# Editing a minibinder against a Streptomyces tetratricopeptide repeat protein

The target is a tetratricopeptide repeat protein from Streptomyces, or possibly one domain of it.

Target sequence: QAADLHQRVLNDRERTLGPDHPNTLNSRNNLATTLNALGEHRQAADLHQRVLNDRERIHGPDHPNTLNSRNNLANALRDLGQYEQAADLHQQVLDDRERTLGPNHPDTLTSRHNLAVTRARLAGAGRRRWWQLPRRGEDA

Starting binder: MSAADFLKQFFSKFRQIGRDIGDSSDAERELRRLQSAAERLARVQEEKGEDSPEYQEEREALKRLVLDLLAEIEASSQ

Structure prediction before any mutation:
Amino acid sequence: QAADLHQRVLNDRERTLGPDHPNTLNSRNNLATTLNALGEHRQAADLHQRVLNDRERIHGPDHPNTLNSRNNLANALRDLGQYEQAADLHQQVLDDRERTLGPNHPDTLTSRHNLAVTRARLAGAGRRRWWQLPRRGEDA
Amino acid sequence: MSAADFLKQFFSKFRQIGRDIGDSSDAERELRRLQSAAERLARVQEEKGEDSPEYQEEREALKRLVLDLLAEIEASSQ
Repeated sequence: QAADLHQRVLNDRERTLGPDHPNTLNSRNNLATTLNALGEHRQAADLHQRVLNDRERIHGPDHPNTLNSRNNLANALRDLGQYEQAADLHQQVLDDRERTLGPNHPDTLTSRHNLAVTRARLAGAGRRRWWQLPRRGEDA
Repeated sequence: MSAADFLKQFFSKFRQIGRDIGDSSDAERELRRLQSAAERLARVQEEKGEDSPEYQEEREALKRLVLDLLAEIEASSQ
């Protein structure tokens, strides 16, 4: 028996609209993104990891919503200072989007940008002790 | 980031949360509190700047409201 993945996908939509089911993946994602913008990077990363795990189980690893969650986790980890892990996740999203959407799709271009920003932060962290540079391009 | 940009960034997220939570009176009250806190934060940013203690106080207040709503959502899903 399963309340199998098919039924859970259908019920996930219905739960977001009902008064007794306020806990949705979309709400968790938006709250986590808000927390990250407010400086709570560790909590945001933990929440995004939970949403990512659920979306991988519900939709599979290549579904657009799953890729969005992986991207959001990567951004929170970058802001937390975990640049190698963030770069790995952004590379995974980029590879999947290049394969499924093509190299010129706007989402693919966004992933390429996010990876480039993360790698620049990683390279800067290796030299940060010598000179503290202002952060650039990763906010907004 | 300007106060207007800040509000745009959070307003769409708060509206989506409202659609996801539905029509509970507790959730609607918390969304109004979030919106009011975001408006205060934007006003303080414009008047005092992001480095001011007033901005930090309002940012912490907004964070607390976000965490309270998250806890409420998690409790209601059980």

The structures here are predictions, and every binding outcome is computed from them rather than measured.

## Helix 3 and the other binder helices

The first design carries K63M/L67Q/L70N/E74S, all on binder helix 3. K63 packs against target L38 and E40 and forms a salt bridge with the latter. L67 rests on target L35, L70 on target L31 and L47, and E74 pairs with target R28 and R50. The modelled interaction gets much weaker, and the starting binder remains the incumbent. No reliable pose emerges. Removing salt bridges while putting polar amides against leucines probably costs too much, though no single edit can be blamed.

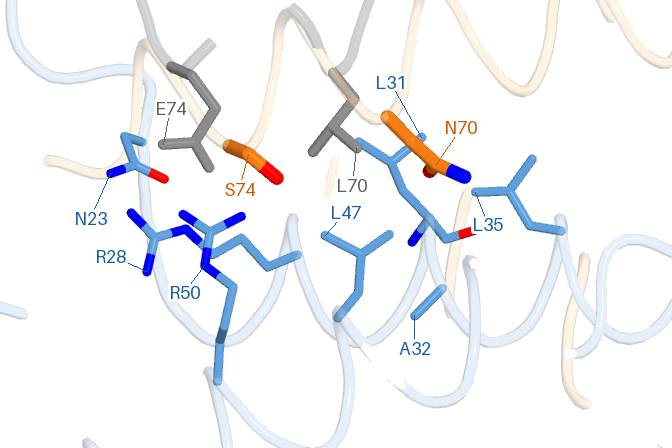
L70N/E74S laid onto the starting pose near target R28, L31, L47 and R50, with old side chains gray, new ones orange and target residues blue. Here and below, any dashes link polar atoms that lie close in one sampled model; the text counts only contacts that most of the models share.

F6L shrinks a helix 1 residue that has no steady contact with the target. The modelled interaction is essentially unchanged, so the edit is dropped. Leucine makes no steady contact either, and although binder S77 now meets target G18, that brings no evident benefit.

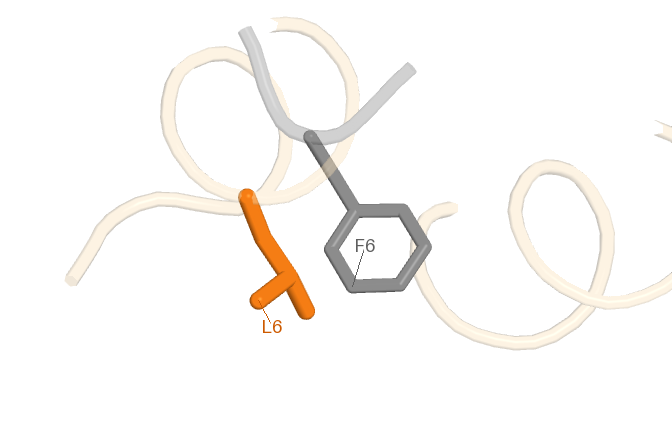
F6L, with no target residue close enough to be drawn.

On helix 2, L34M replaces another binder residue lacking a steady target contact. This time the modelled interaction gets stronger, and the design becomes the incumbent. M34 only grazes target L31, while the pose shifts and binder D20 loses its hydrogen bond to target S27. The flexible methionine may let the helices settle more favorably, but the contacts alone do not explain the gain.

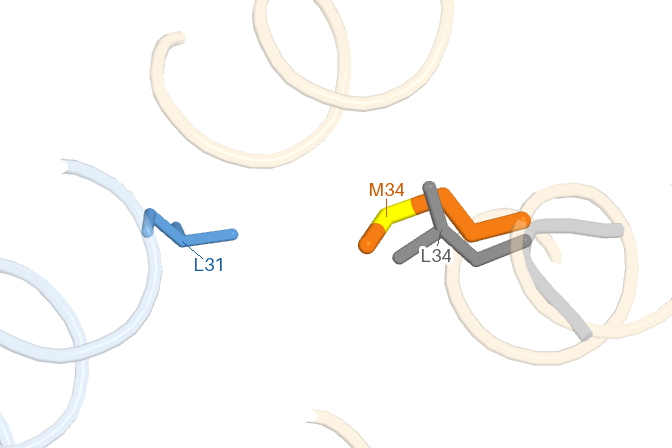
L34M beside target L31, with the old binder laid onto the new pose.

K63D reverses the charge of the binder lysine that lies against target E40 and forms a salt bridge with it. The result is a far weaker modelled interaction, and K63 stays. The variant cannot be placed with confidence. Aspartate likely turns attraction into repulsion, in a region where binder E60 already sits near target E40 in the starting design.

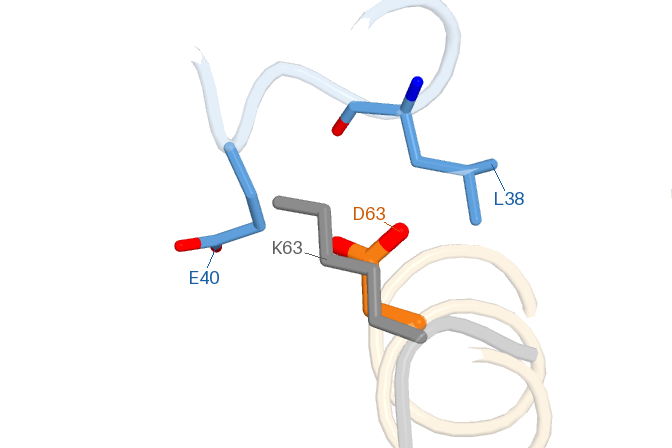
K63D laid onto the incumbent's pose, near target L38 and E40.

## Helix 1, the following loop and position 59

The next design combines F10G/D20G/D23P/R59M. In the incumbent, F10 covers target T34, A37 and L38, D20 leans on target N23, and loop residue D23 has no steady partner. R59, on helix 3, packs against target L38 and hydrogen-bonds to its backbone. The modelled interaction weakens sharply, and the edits are discarded. With no trustworthy pose, the cause is uncertain: glycines remove packing and tend to destabilize helices, proline restricts the loop, and methionine cannot supply arginine's hydrogen bond.

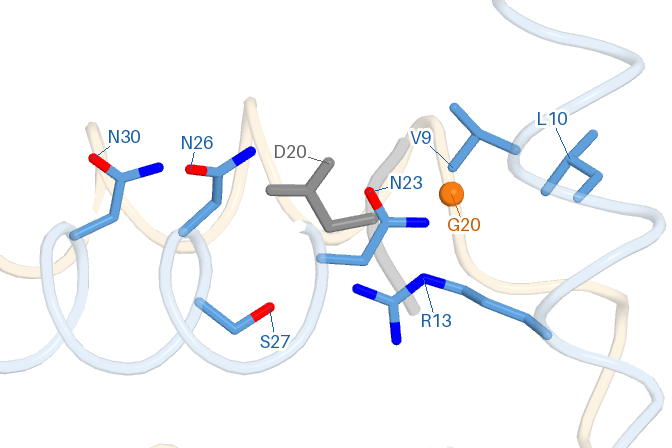
D20G laid onto the incumbent's pose, near target N23, N26, S27 and N30.

R19K exchanges one positive side chain for another at a helix 1 position with no stable target contact. The modelled interaction holds about level, and the incumbent stands. Lysine also finds no lasting partner, so the swap presumably leaves the interface as it was.

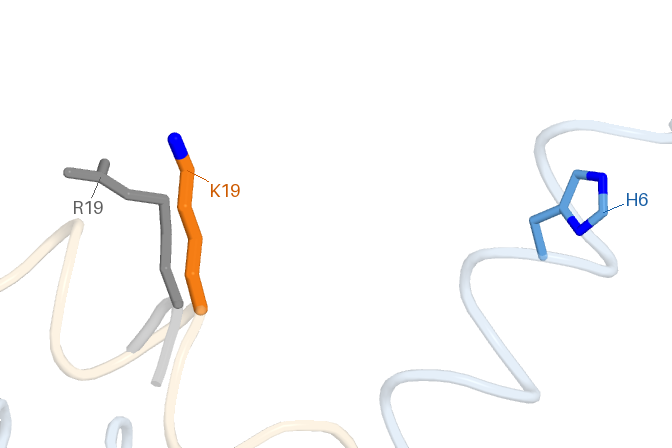
R19K, with target H6 nearby.

D20Q/R59F/L62V/L67V alters four contacting residues of the binder. D20 touches target N23, R59 and L62 both lie against target L38, and L67 meets target L35. A large drop in the modelled interaction follows, so none of these edits is kept. The prediction settles on no dependable pose. Valine has less reach than leucine and suits helices less well, and phenylalanine cannot replace the R59 hydrogen bond. Any of these could contribute.

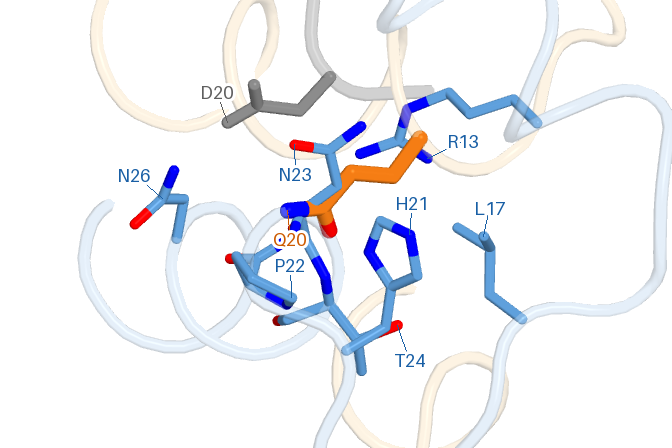
D20Q laid onto the incumbent's pose, near target P22, N23, T24 and N26.

R59H changes only the binder arginine that packs on target L38 and bonds to its backbone. The modelled interaction gets much weaker, and the edit is rejected. There is no credible pose to inspect, but histidine is shorter and mostly uncharged, so it probably cannot reproduce arginine's combination of reach, packing and hydrogen bonding.

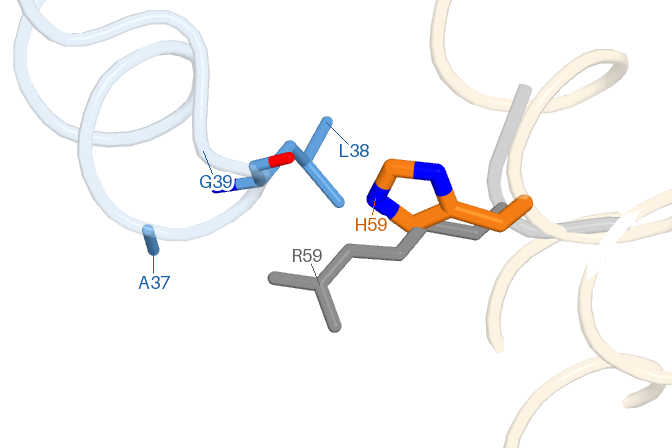
R59H laid onto the incumbent's pose, beside target A37, L38 and G39.

R59E puts an acid in place of the same arginine and its contacts with target L38. Again the modelled interaction is far weaker, leaving the incumbent in place. The pose is once more unresolved. Glutamate cannot donate a hydrogen bond to a backbone carbonyl, and it adds negative charge near target E40. Both single edits suggest that this site needs a long, positively charged donor.

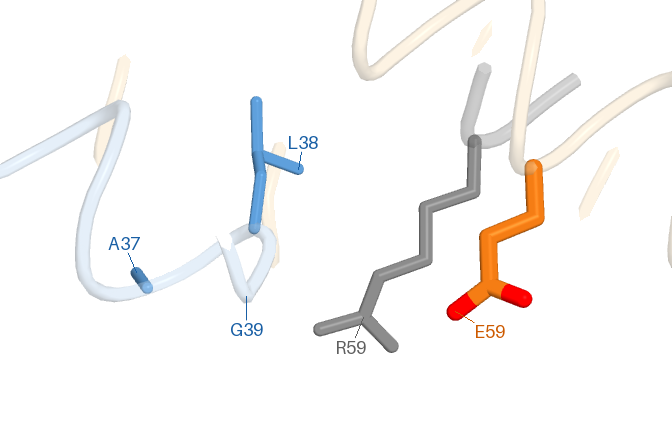
R59E laid onto the incumbent's pose, beside target A37, L38 and G39.

In the binder loop, S24W introduces a large aromatic ring where serine makes no steady target contact. The modelled interaction gets weaker, and serine is retained. Tryptophan gains no consistent contact in return for its bulk. It may disturb the loop, though the contacts give no explanation.

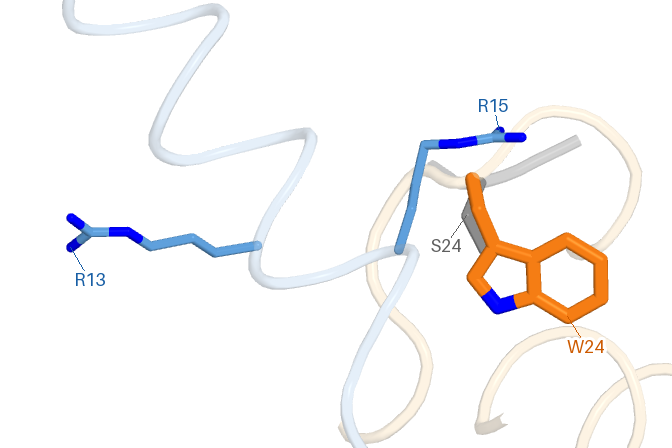
S24W, with target R13 and R15 nearby.

## Helix 1 along target N30, T33 and T34

K13L replaces a binder lysine that, in the incumbent, packs against target T33. The modelled interaction strengthens, and this design takes over, carrying K13L along with L34M. L13 touches target N30 and T34 as well as T33. These residues are polar but uncharged, and the threonines offer methyl groups. Leucine probably fits against them without the cost of partly burying a charge.

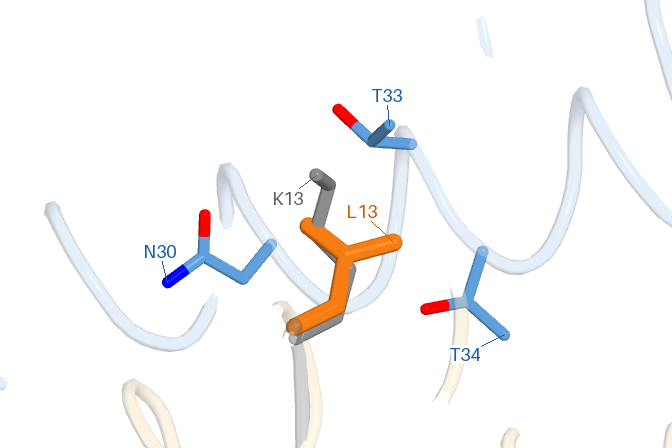
K13L against target N30, T33 and T34.

Next comes Q9F/F14S/Q16S/L67T. On the binder, Q9 brushes target T33 and A37, F14 rests on target T34, Q16 hydrogen-bonds to target N30, and L67 packs on target L35. Together the edits make the modelled interaction much weaker and are set aside. No convincing pose is found. Trading two large hydrophobic residues for small polar ones plausibly undermines packing, but the four effects cannot be separated.

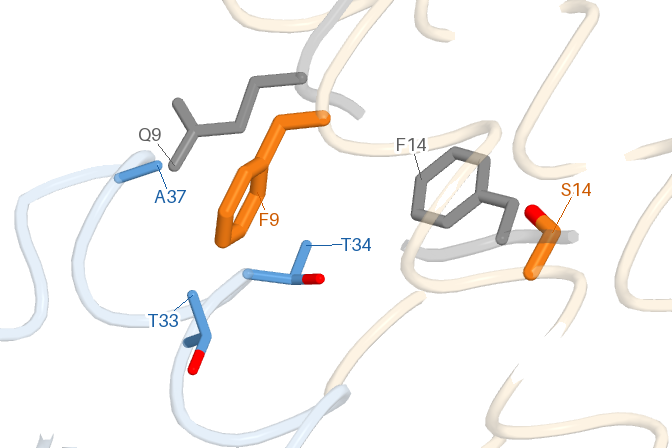
Q9F/F14S laid onto the incumbent's pose, near target T33, T34 and A37.

Q16N shortens by one methylene the binder side chain that hydrogen-bonds to target N30. The modelled interaction comes out weaker, so the incumbent keeps its place. N16 makes only slight contact with target N30, suggesting that its amide falls short of the bond. Binder E74 also loses its salt bridge to target R28, so the cost may not be purely local.

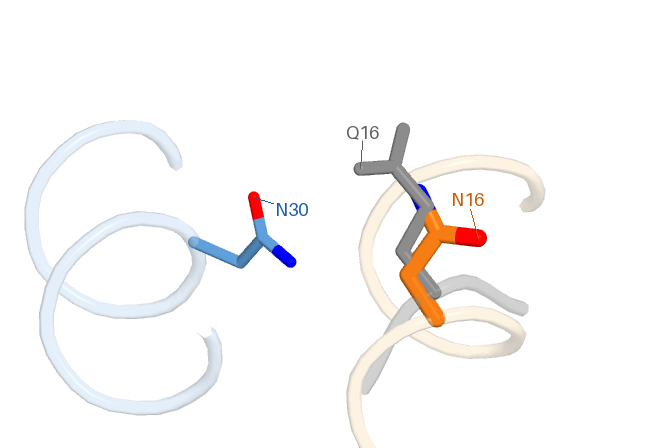
Q16N beside target N30.

F10M/Q16N/I21L/E39K includes that edit with three others. Beforehand, binder F10 packs on target T34, A37 and L38, and Q16 bonds to target N30. I21 just reaches target S27, and E39, on helix 2, has no steady target contact. The modelled interaction gets stronger, and all four edits pass into the new incumbent.

M10 only skims target T34 and A37, N16 and L21 lightly touch target N30 and S27 respectively, and K39 has no steady partner. Binder F6, however, now packs on target L38. Repacking along helix 1 may help, but no edit can be credited individually. Since Q16N is unfavorable alone, the others either outweigh it or change its surroundings.

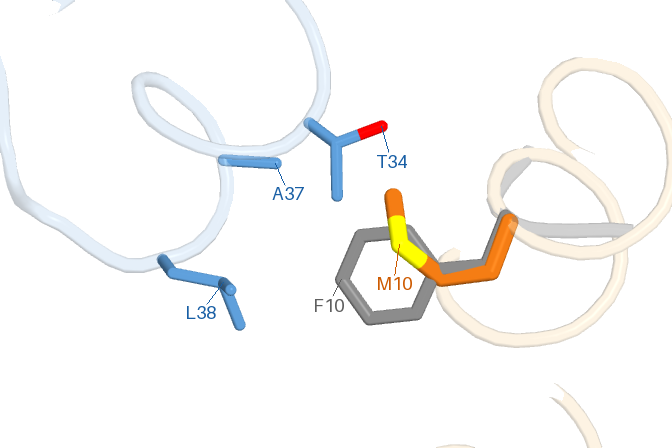
F10M near target T34, A37 and L38.

## Helix 3 at target L31

L69Q puts a polar amide in place of a binder leucine that packs on target L31. This weakens the modelled interaction, and the edit is not adopted. Q69 still lies against that leucine, while binder D20 loses a backbone hydrogen bond to target N23. Glutamine is probably a poorer partner for a nonpolar surface, even when contact persists.

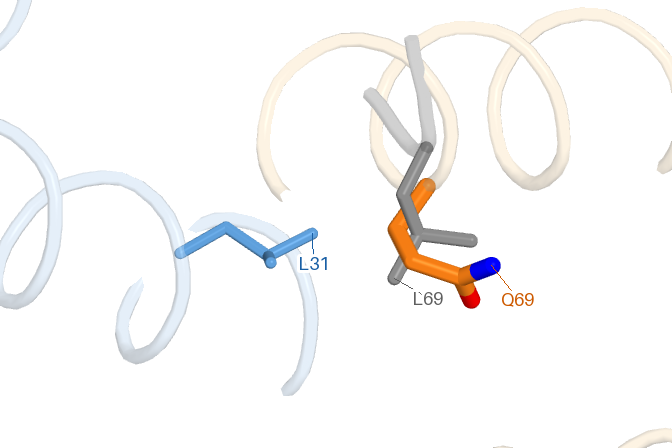
L69Q against target L31.

L69A instead trims the same leucine, the partner of target L31, to a methyl group. The modelled interaction is weaker here too, and L69 stays. Alanine keeps the contact, and binder M10 now packs on target T34, apparently without making up the loss. Taken together, the two edits suggest that position 69 needs both bulk and nonpolar character.

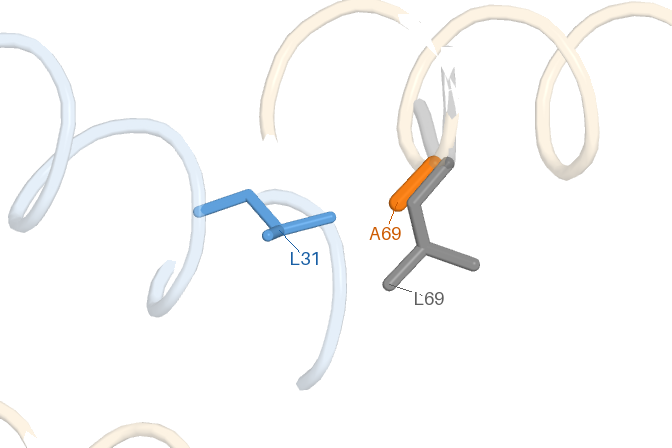
L69A against target L31.

## What the target wants from a binder

The best design overall carries F10M/K13L/Q16N/I21L/L34M/E39K. Its modelled interaction is much stronger than that of the starting binder, and its interface is predicted with confidence.

Final binder: MSAADFLKQMFSLFRNIGRDLGDSSDAERELRRMQSAAKRLARVQEEKGEDSPEYQEEREALKRLVLDLLAEIEASSQ

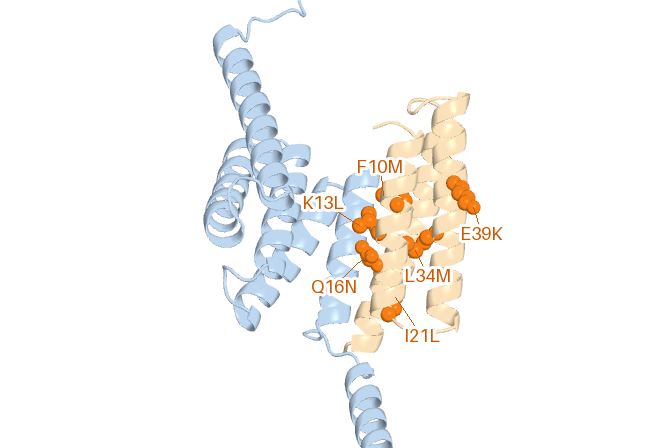
The final complex, with the target pale blue, the binder pale orange and side chains that differ from the start shown as orange spheres.

The predictions favor a hydrophobic stripe on binder helix 3. L62, V66, L67, L69 and L70 together cover target L31, L35, L38 and L47. Only position 69 is tested alone, and there leucine is preferred to a smaller or more polar residue.

Charged residues flank this stripe, with the clearest evidence for binder R59 and K63. In the final model both form salt bridges with target E40, and R59 also bonds to the backbone of target L38. At the other end, binder E74 pairs with target R50, and S77 hydrogen-bonds to target R28.

On helix 1, the predictions favor nonpolar packing, notably leucine over lysine at position 13, against target N30 and T33. Binder F6, F14 and I17 extend this surface over target L38, T34 and L31, while D20 meets target N23 and N26. On helix 2, methionine is favored over leucine at position 34, for unclear reasons.

The predictions argue against acids at binder positions 59 and 63, histidine at 59, tryptophan at 24, and shortening Q16 on its own. They also disfavor combinations that shrink the helix 3 leucines or make them polar.